Designing a minibinder against DNA polymerase III subunit theta

Our target is DNA polymerase III subunit theta, represented by this sequence: MKLMSHNLAARSREERDRINVDLAASGVAYKERMKQPVIPHEVEMQQPEAMRDYFRERLQHYRNVALQYPRGTDPAYQKEEGK

We start from this minibinder of 94 residues: SLREKLEKAARALRDFLINLKELSDSEVEAFFEEFEEEIEGFPERPRFLLFLALAIAKEVYERAEDYSKEDLREIGEMVFSHPSKEIEAFFASQ

The two are predicted to dock like this:
Amino acid sequence: MKLMSHNLAARSREERDRINVDLAASGVAYKERMKQPVIPHEVEMQQPEAMRDYFRERLQHYRNVALQYPRGTDPAYQKEEGK
Amino acid sequence: SLREKLEKAARALRDFLINLKELSDSEVEAFFEEFEEEIEGFPERPRFLLFLALAIAKEVYERAEDYSKEDLREIGEMVFSHPSKEIEAFFASQ
């Protein structure tokens, strides 16, 4: 039952962990921007310990994206956004 | 309808990621530009969701050599599933 795919599966799991961290971090930034309940530290604690620094970096990244994100694309604000 | 457009955009991201290794750099850049233009007309909440999903897709593209085709299939499904659930929540909250 031992196949060379074990090495690929281990790498695939590592890459999935990275993307899961990005999704978790972007989800926190999303909820913060939309004023939905979220506790960023609790989400960080759910990440693999080896990936906590990566999570914090990505969270800061997506928070910055959220700060620079224009608010004027909502139909309610489509033309008069700018305040 | 807006729901159909949002779901189509989420599927387009998934399909883009699944086929990423078959695309030239110019095709990738065209996709990013077209996707950003497509979502400009969406309400803020789903637009921001899709913009974040696109940002993740851009990160995947920058590191495409790190991913196998199988990885990209899984990533595409993850990127599709996450915004789809939030899109459903958006319509439920209207």

Nothing here rests on measurement; every structure and every outcome is a prediction.

The first trial is p.Glu65Asp, and what it produces is essentially unaltered predicted binding. Binder Glu65 sits in a loop and has no lasting contact with the target, and neither does aspartate, which carries the same charge on a shorter side chain. Elsewhere, binder Glu74 stops resting against target Arg16, at no evident cost. The starting design remains the current lead.

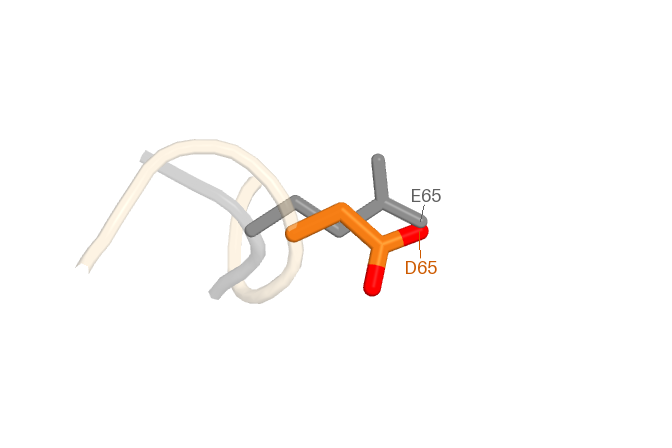
The site of p.Glu65Asp, with the old side chain in gray and the new one in orange; target residues, blue in the close-ups, are too distant to appear here. In every panel, a dashed line is a polar contact in that particular model; the description keeps to bonds found in a majority of the models.

What the p.Glu59Tyr variant does to predicted binding, relative to the current lead, is reduce it. Glu59, in the binder's third helix, forms a salt bridge with target Arg58. With tyrosine there, the binder cannot be placed reliably on the target. The likely cost is trading a complementary charge for a bulky neutral ring, and glutamate stays.

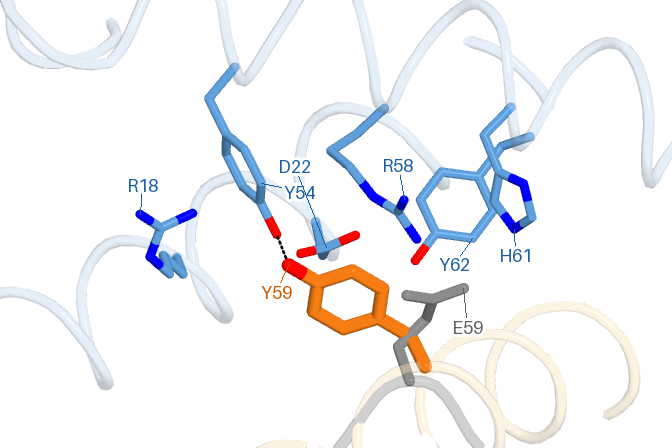
The p.Glu59Tyr mutation, with target residues including Arg58, His61 and Tyr62.

Bearing the p.Leu49Phe substitution, the binder is predicted to hold the target less strongly. Its Leu49, also in the third helix, lies against target Tyr30. We might imagine two aromatic rings pairing well, but the phenylalanine variant yields no trustworthy arrangement of the complex. Perhaps the larger, flatter side chain does not fit, and the lead keeps leucine.

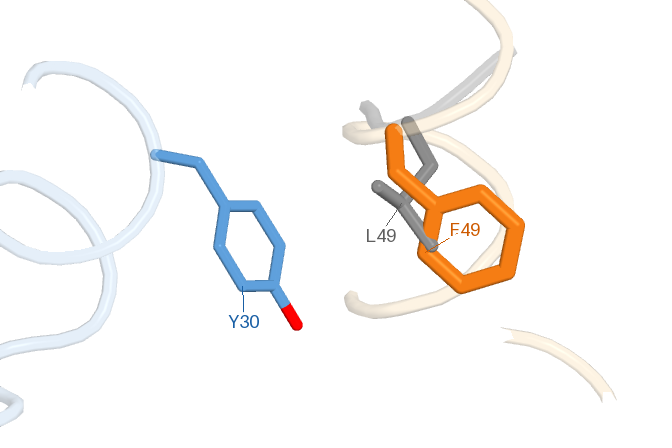
The p.Leu49Phe mutation beside target Tyr30.

With p.Arg45Phe, computed binding comes out weaker than for the current lead. Binder Arg45, early in the third helix, hydrogen-bonds to target Tyr30 and leans on both that ring and target Met34. Phenylalanine offers nonpolar surface but lacks arginine's flexibility and polar tip. That may explain the loss, though the variant's position on the target is too uncertain to tell. The mutation is dropped.

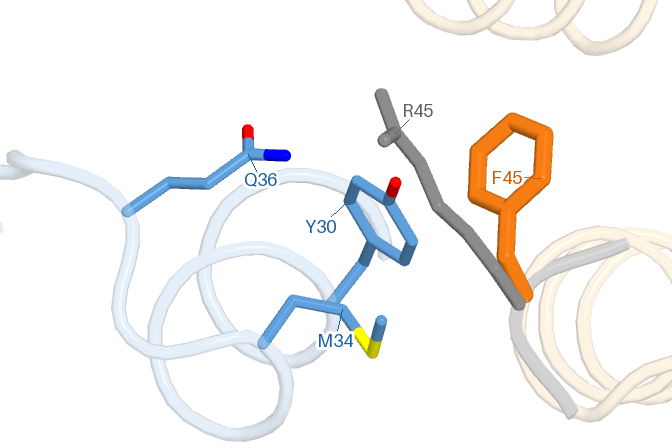
The p.Arg45Phe mutation with target Tyr30, Met34 and Gln36.

Under p.Phe48Leu, predicted binding to the target is far better. Binder Phe48 projects from the third helix into a largely hydrophobic pocket formed by target Tyr30, Arg33, Met34, Ala66 and Tyr69, and leucine touches those very same residues. The differences are nearby: binder Leu52 gives up target Ser26 and picks up target Val65, while binder Arg45 stops leaning on target Tyr30 but keeps its hydrogen bond.

A reasonable inference is that the smaller leucine suits the pocket's shape and lets the helix settle more comfortably, although the contacts alone do not account for so large a gain. This variant becomes the current lead, and Leu48 is carried forward.

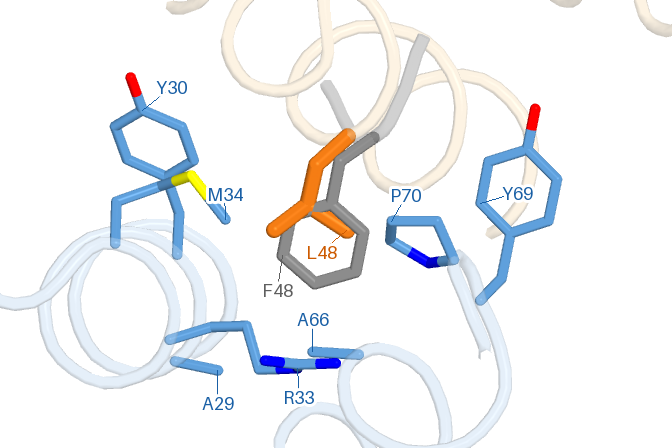
The p.Phe48Leu mutation among target residues including Tyr30, Arg33, Met34, Ala66 and Tyr69.

What p.Tyr67Phe produces, where the target is concerned, is much the same predicted binding. Tyr67, in a binder loop, rests against target Glu15. Phenylalanine, which lacks only the hydroxyl, keeps that contact and also reaches target Ile19, as binder Val60 now does too. So the hydroxyl appears dispensable, and added nonpolar contact does not automatically bring a benefit. The lead is unchanged.

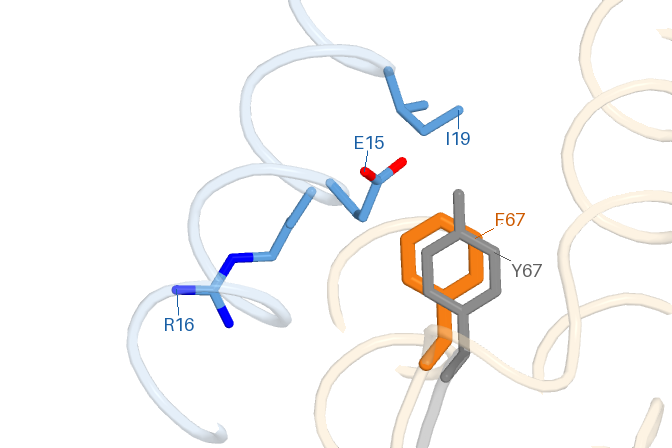
The p.Tyr67Phe mutation near target Glu15, Arg16 and Ile19.

What the p.Phe51Pro variant does to modelled binding is reduce it sharply. Binder Phe51 lays its ring against target Val65 and Tyr69, whereas the proline variant has no dependable placement. Proline removes the aromatic surface and, lacking a backbone amide hydrogen, tends to disrupt a helix. Either effect could matter within the binder's third helix, and this trial cannot separate them. Phe51 stays.

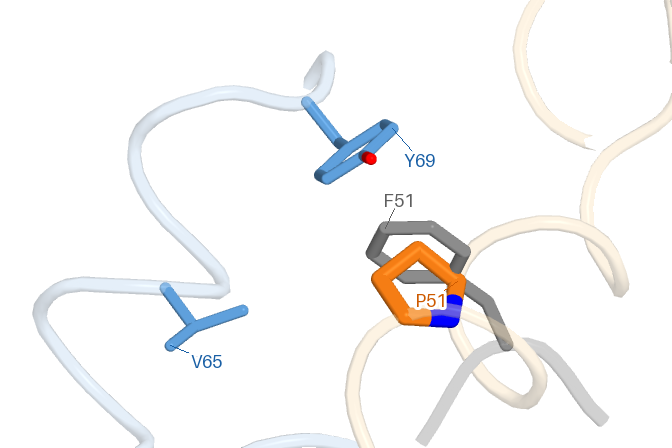
The p.Phe51Pro mutation facing target Val65 and Tyr69.

Bearing p.Ile39Met, the binder is expected to bind less strongly than the current lead. Ile39, in its second helix, only grazes target Tyr69, and methionine finds no consistent partner. Farther away, binder Met78 shifts from target Leu23 to Arg16, binder Glu59 gains a hydrogen bond to target His61, and binder His82 gains one to the backbone of target Leu23. These mixed changes give no clear explanation for the decline, and the mutation is left behind.

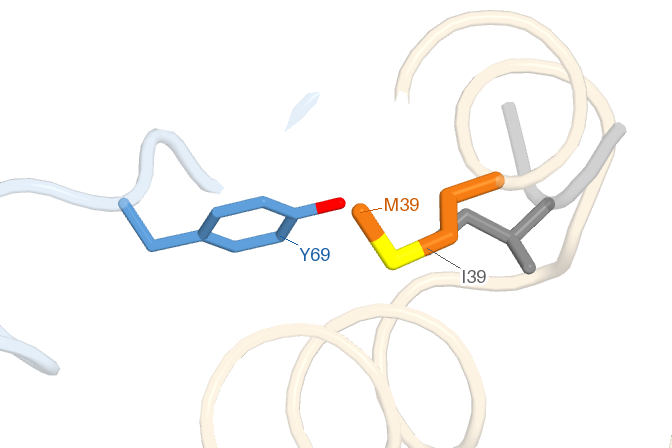
The p.Ile39Met mutation with target Tyr69.

With p.Arg45Leu, predicted binding comes out far weaker than for the current lead. In that lead, binder Arg45 hydrogen-bonds to target Tyr30 and touches target Met34; with leucine, the complex is too uncertain to read. Both an aromatic and an aliphatic replacement have now fared poorly, suggesting that hydrophobic surface cannot stand in for arginine's reach or polarity. Arginine is retained.

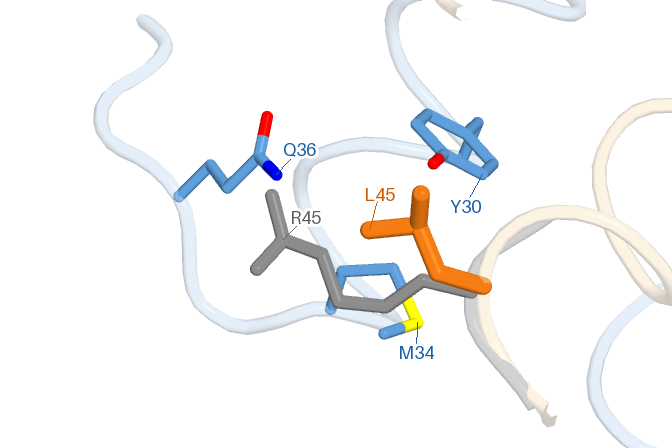
The p.Arg45Leu mutation near target Tyr30, Met34 and Gln36.

Under p.Met78Gln, computed binding is much worse. Met78, in the binder's fourth helix, spreads across target Ile19, Asn20 and Leu23. Glutamine is similar in length and makes a hydrogen bond to target Asn20, but it loses all that packing. A polar amide is presumably a poor cover for isoleucine and leucine, and the new bond must compete with water. The lead keeps methionine.

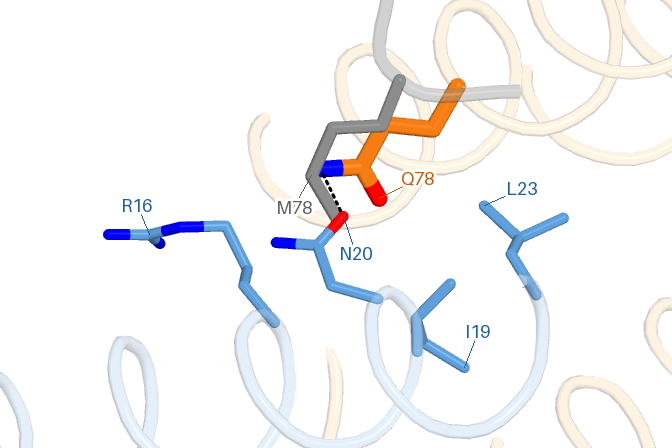
The p.Met78Gln mutation with target Arg16, Ile19, Asn20 and Leu23.

What p.Arg47Gly produces is practically unchanged predicted binding. Binder Arg47, in the third helix, lies against target Tyr69, which glycine hardly reaches. Binder Asp71 also loses a salt bridge to target Arg16, while an unfavorable approach between binder Asp66 and target Glu15 disappears. Those changes may offset each other, and the arginine side chain seems to add little. The lead stays as it is.

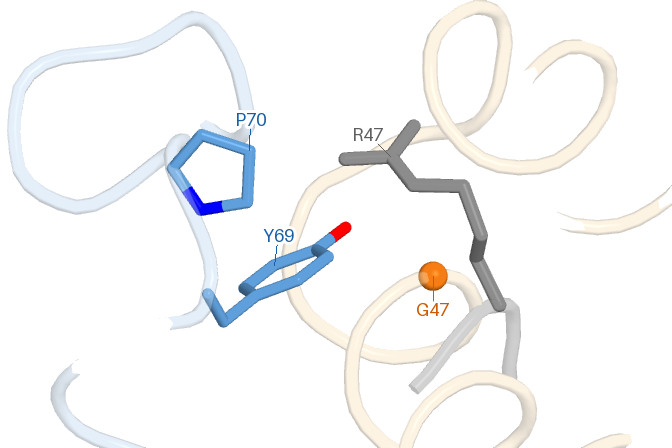
The p.Arg47Gly mutation beside target Tyr69 and Pro70.

What the p.Val79Tyr variant does to predicted binding is cut it severely. Val79, in the binder's fourth helix, only brushes target Leu23, and with tyrosine no convincing bound arrangement emerges. There is little direct contact to lose, so the large ring may instead crowd the interface or the binder's own helices. Light contact need not mean spare room, and valine remains.

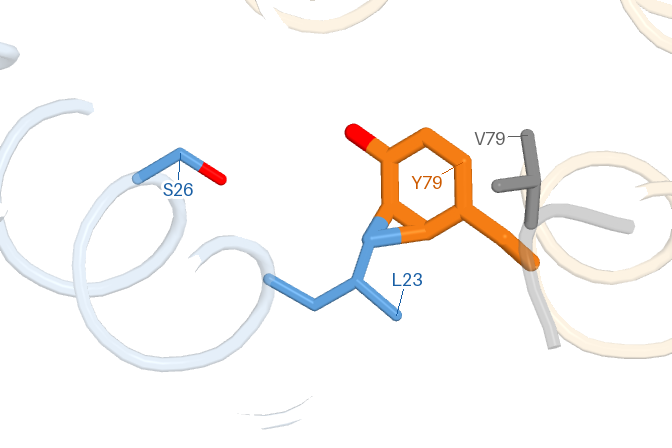
The p.Val79Tyr mutation near target Leu23 and Ser26.

Bearing the p.Leu48Asn substitution, the binder is predicted to bind far less strongly. Its Leu48 occupies the pocket of target Tyr30, Arg33, Met34, Ala66 and Tyr69, while the asparagine variant cannot be positioned with any assurance. Asparagine is roughly leucine's shape, but polar. Taken with the earlier phenylalanine, this suggests that the pocket favors both moderate size and hydrophobic character. Leu48 stays.

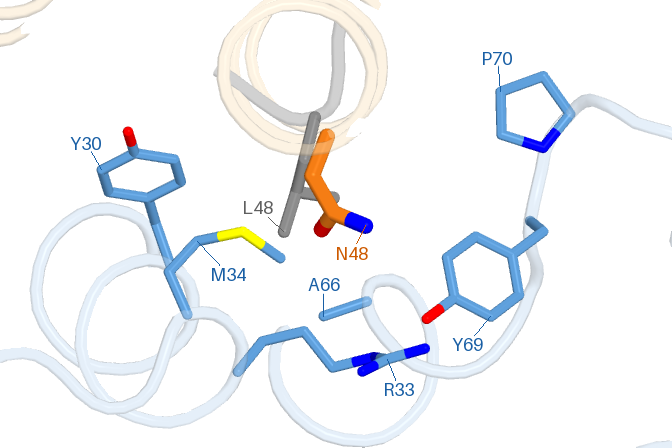
The p.Leu48Asn mutation among target residues including Tyr30, Arg33, Met34, Ala66 and Tyr69.

With p.Ile56Lys, modelled binding comes out much weaker than for the current lead. Binder Ile56, in the third helix, nestles against target Asp22, Leu23 and Tyr62. Lysine keeps only Asp22, forming a salt bridge with it, and the binder shifts on the target. Binder Asp71 loses its links to target Ser12 and Arg16 and pairs with target Arg11 instead. The new charge pairs apparently cannot repay the lost hydrophobic packing, and the mutation is discarded.

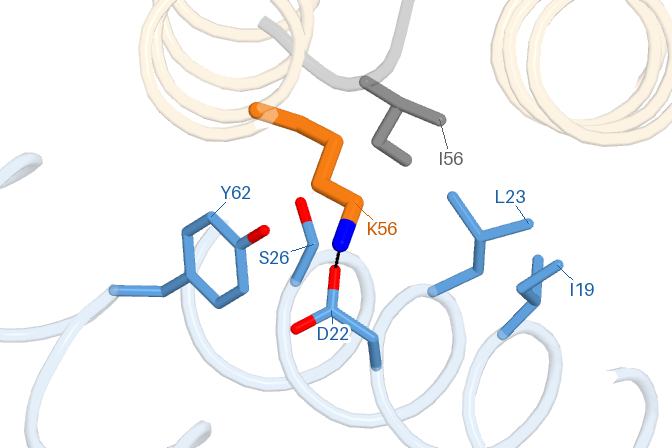
The p.Ile56Lys mutation with target Ile19, Asp22, Leu23, Ser26 and Tyr62.

Under p.Ile56Tyr, predicted binding is also far worse. Tyrosine touches target Asp22 but loses target Leu23 and Tyr62, and binder Asp71 again loses its hydrogen bond to target Ser12. Two chemically different replacements thus give up the same partners. Both are longer than isoleucine and end in a polar group, so this site probably calls for a compact nonpolar side chain. Isoleucine is kept.

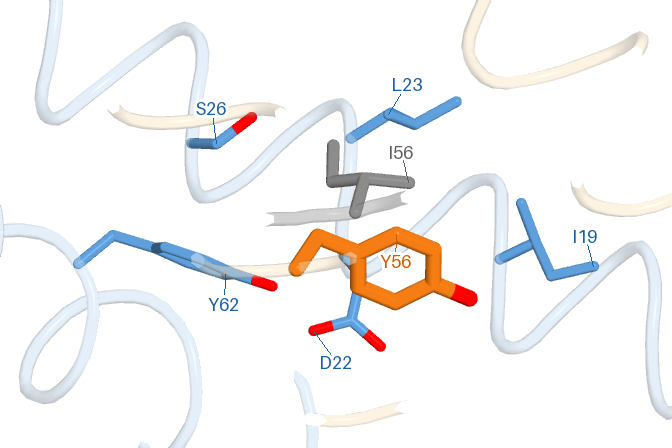
The p.Ile56Tyr mutation amid target Ile19, Asp22, Leu23, Ser26 and Tyr62.

What p.Glu86Gly produces is no appreciable change in computed binding. Binder Glu86, in the fourth helix, merely skims target Tyr30, Lys31 and Gln36, and glycine makes no persistent contact. The salt bridge from binder Asp71 to target Arg16 also goes, without apparent penalty. Position 86 looks peripheral, and the mutation is not carried forward.

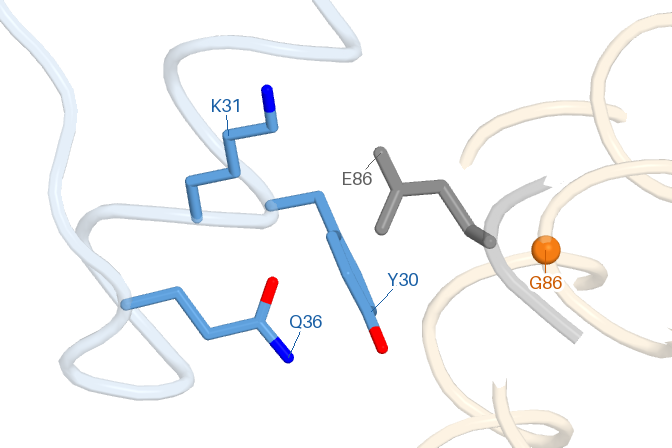
The p.Glu86Gly mutation near target Tyr30, Lys31 and Gln36.

What the p.Tyr67Ile variant does to predicted binding, relative to the current lead, is improve it. In the binder's loop, isoleucine rests against target Glu15 just as tyrosine does. Around it, binder Val60 now meets target Ile19, and binder Ser68 hydrogen-bonds to target Ser12 through both its backbone and its side chain.

Recall that phenylalanine here also brings in the Val60 contact, with no benefit. The likelier explanation is therefore that the smaller, branched isoleucine lets the loop present Ser68 to the target. This mutation is carried forward.

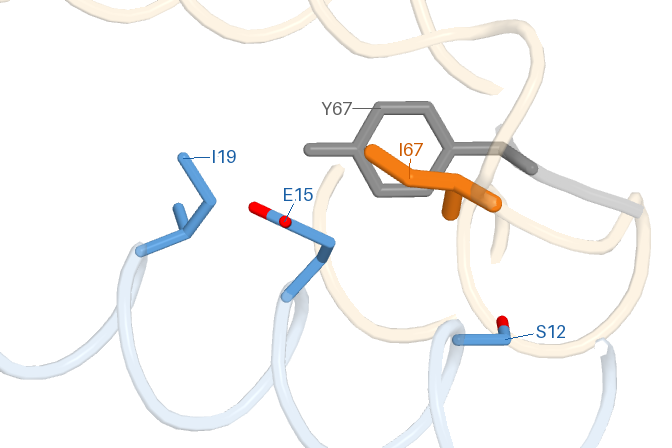
The p.Tyr67Ile mutation with target Ser12, Glu15 and Ile19.

The best design overall is p.Phe48Leu + p.Tyr67Ile, predicted to bind far better than the starting design. Here is its sequence: SLREKLEKAARALRDFLINLKELSDSEVEAFFEEFEEEIEGFPERPRLLLFLALAIAKEVYERAEDISKEDLREIGEMVFSHPSKEIEAFFASQ

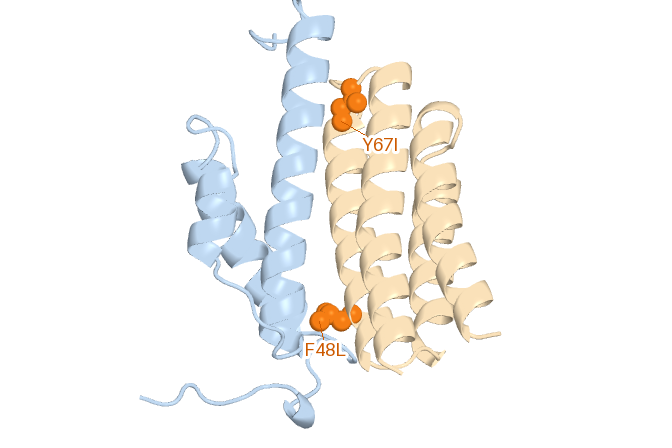
The whole final complex, with the target in pale blue, the binder in pale orange, and the changed binder side chains, Leu48 and Ile67, as orange spheres.

So what does this target want from a binder? The predictions favor a well-fitted hydrophobic face on the binder's third and fourth helices. At position 48, facing the target's pocket around Tyr30, Met34 and Tyr69, they prefer leucine to a larger ring or a polar amide. They favor keeping binder Leu49 against target Tyr30, binder Phe51 against target Val65 and Tyr69, binder Ile56 against target Leu23 and Tyr62, and binder Met78 over target Asn20 and Leu23.

Around that face, they favor arginine at binder position 45, although in the final model it touches only target Met34, and glutamate at 59, opposite target Arg58. In the loop, they prefer a branched aliphatic residue, isoleucine, at 67, with neighboring Ser68 bonded to target Ser12. Binder positions 47, 65 and 86 tolerate the mutations tried.

The predictions argue against proline at binder position 51, aromatic replacements at 45, 49, 56, 59 and 79, and polar side chains at 48, 56 and 78. At 56 and 78, even a new salt bridge or hydrogen bond leaves predicted binding much weaker when the hydrophobic packing is lost.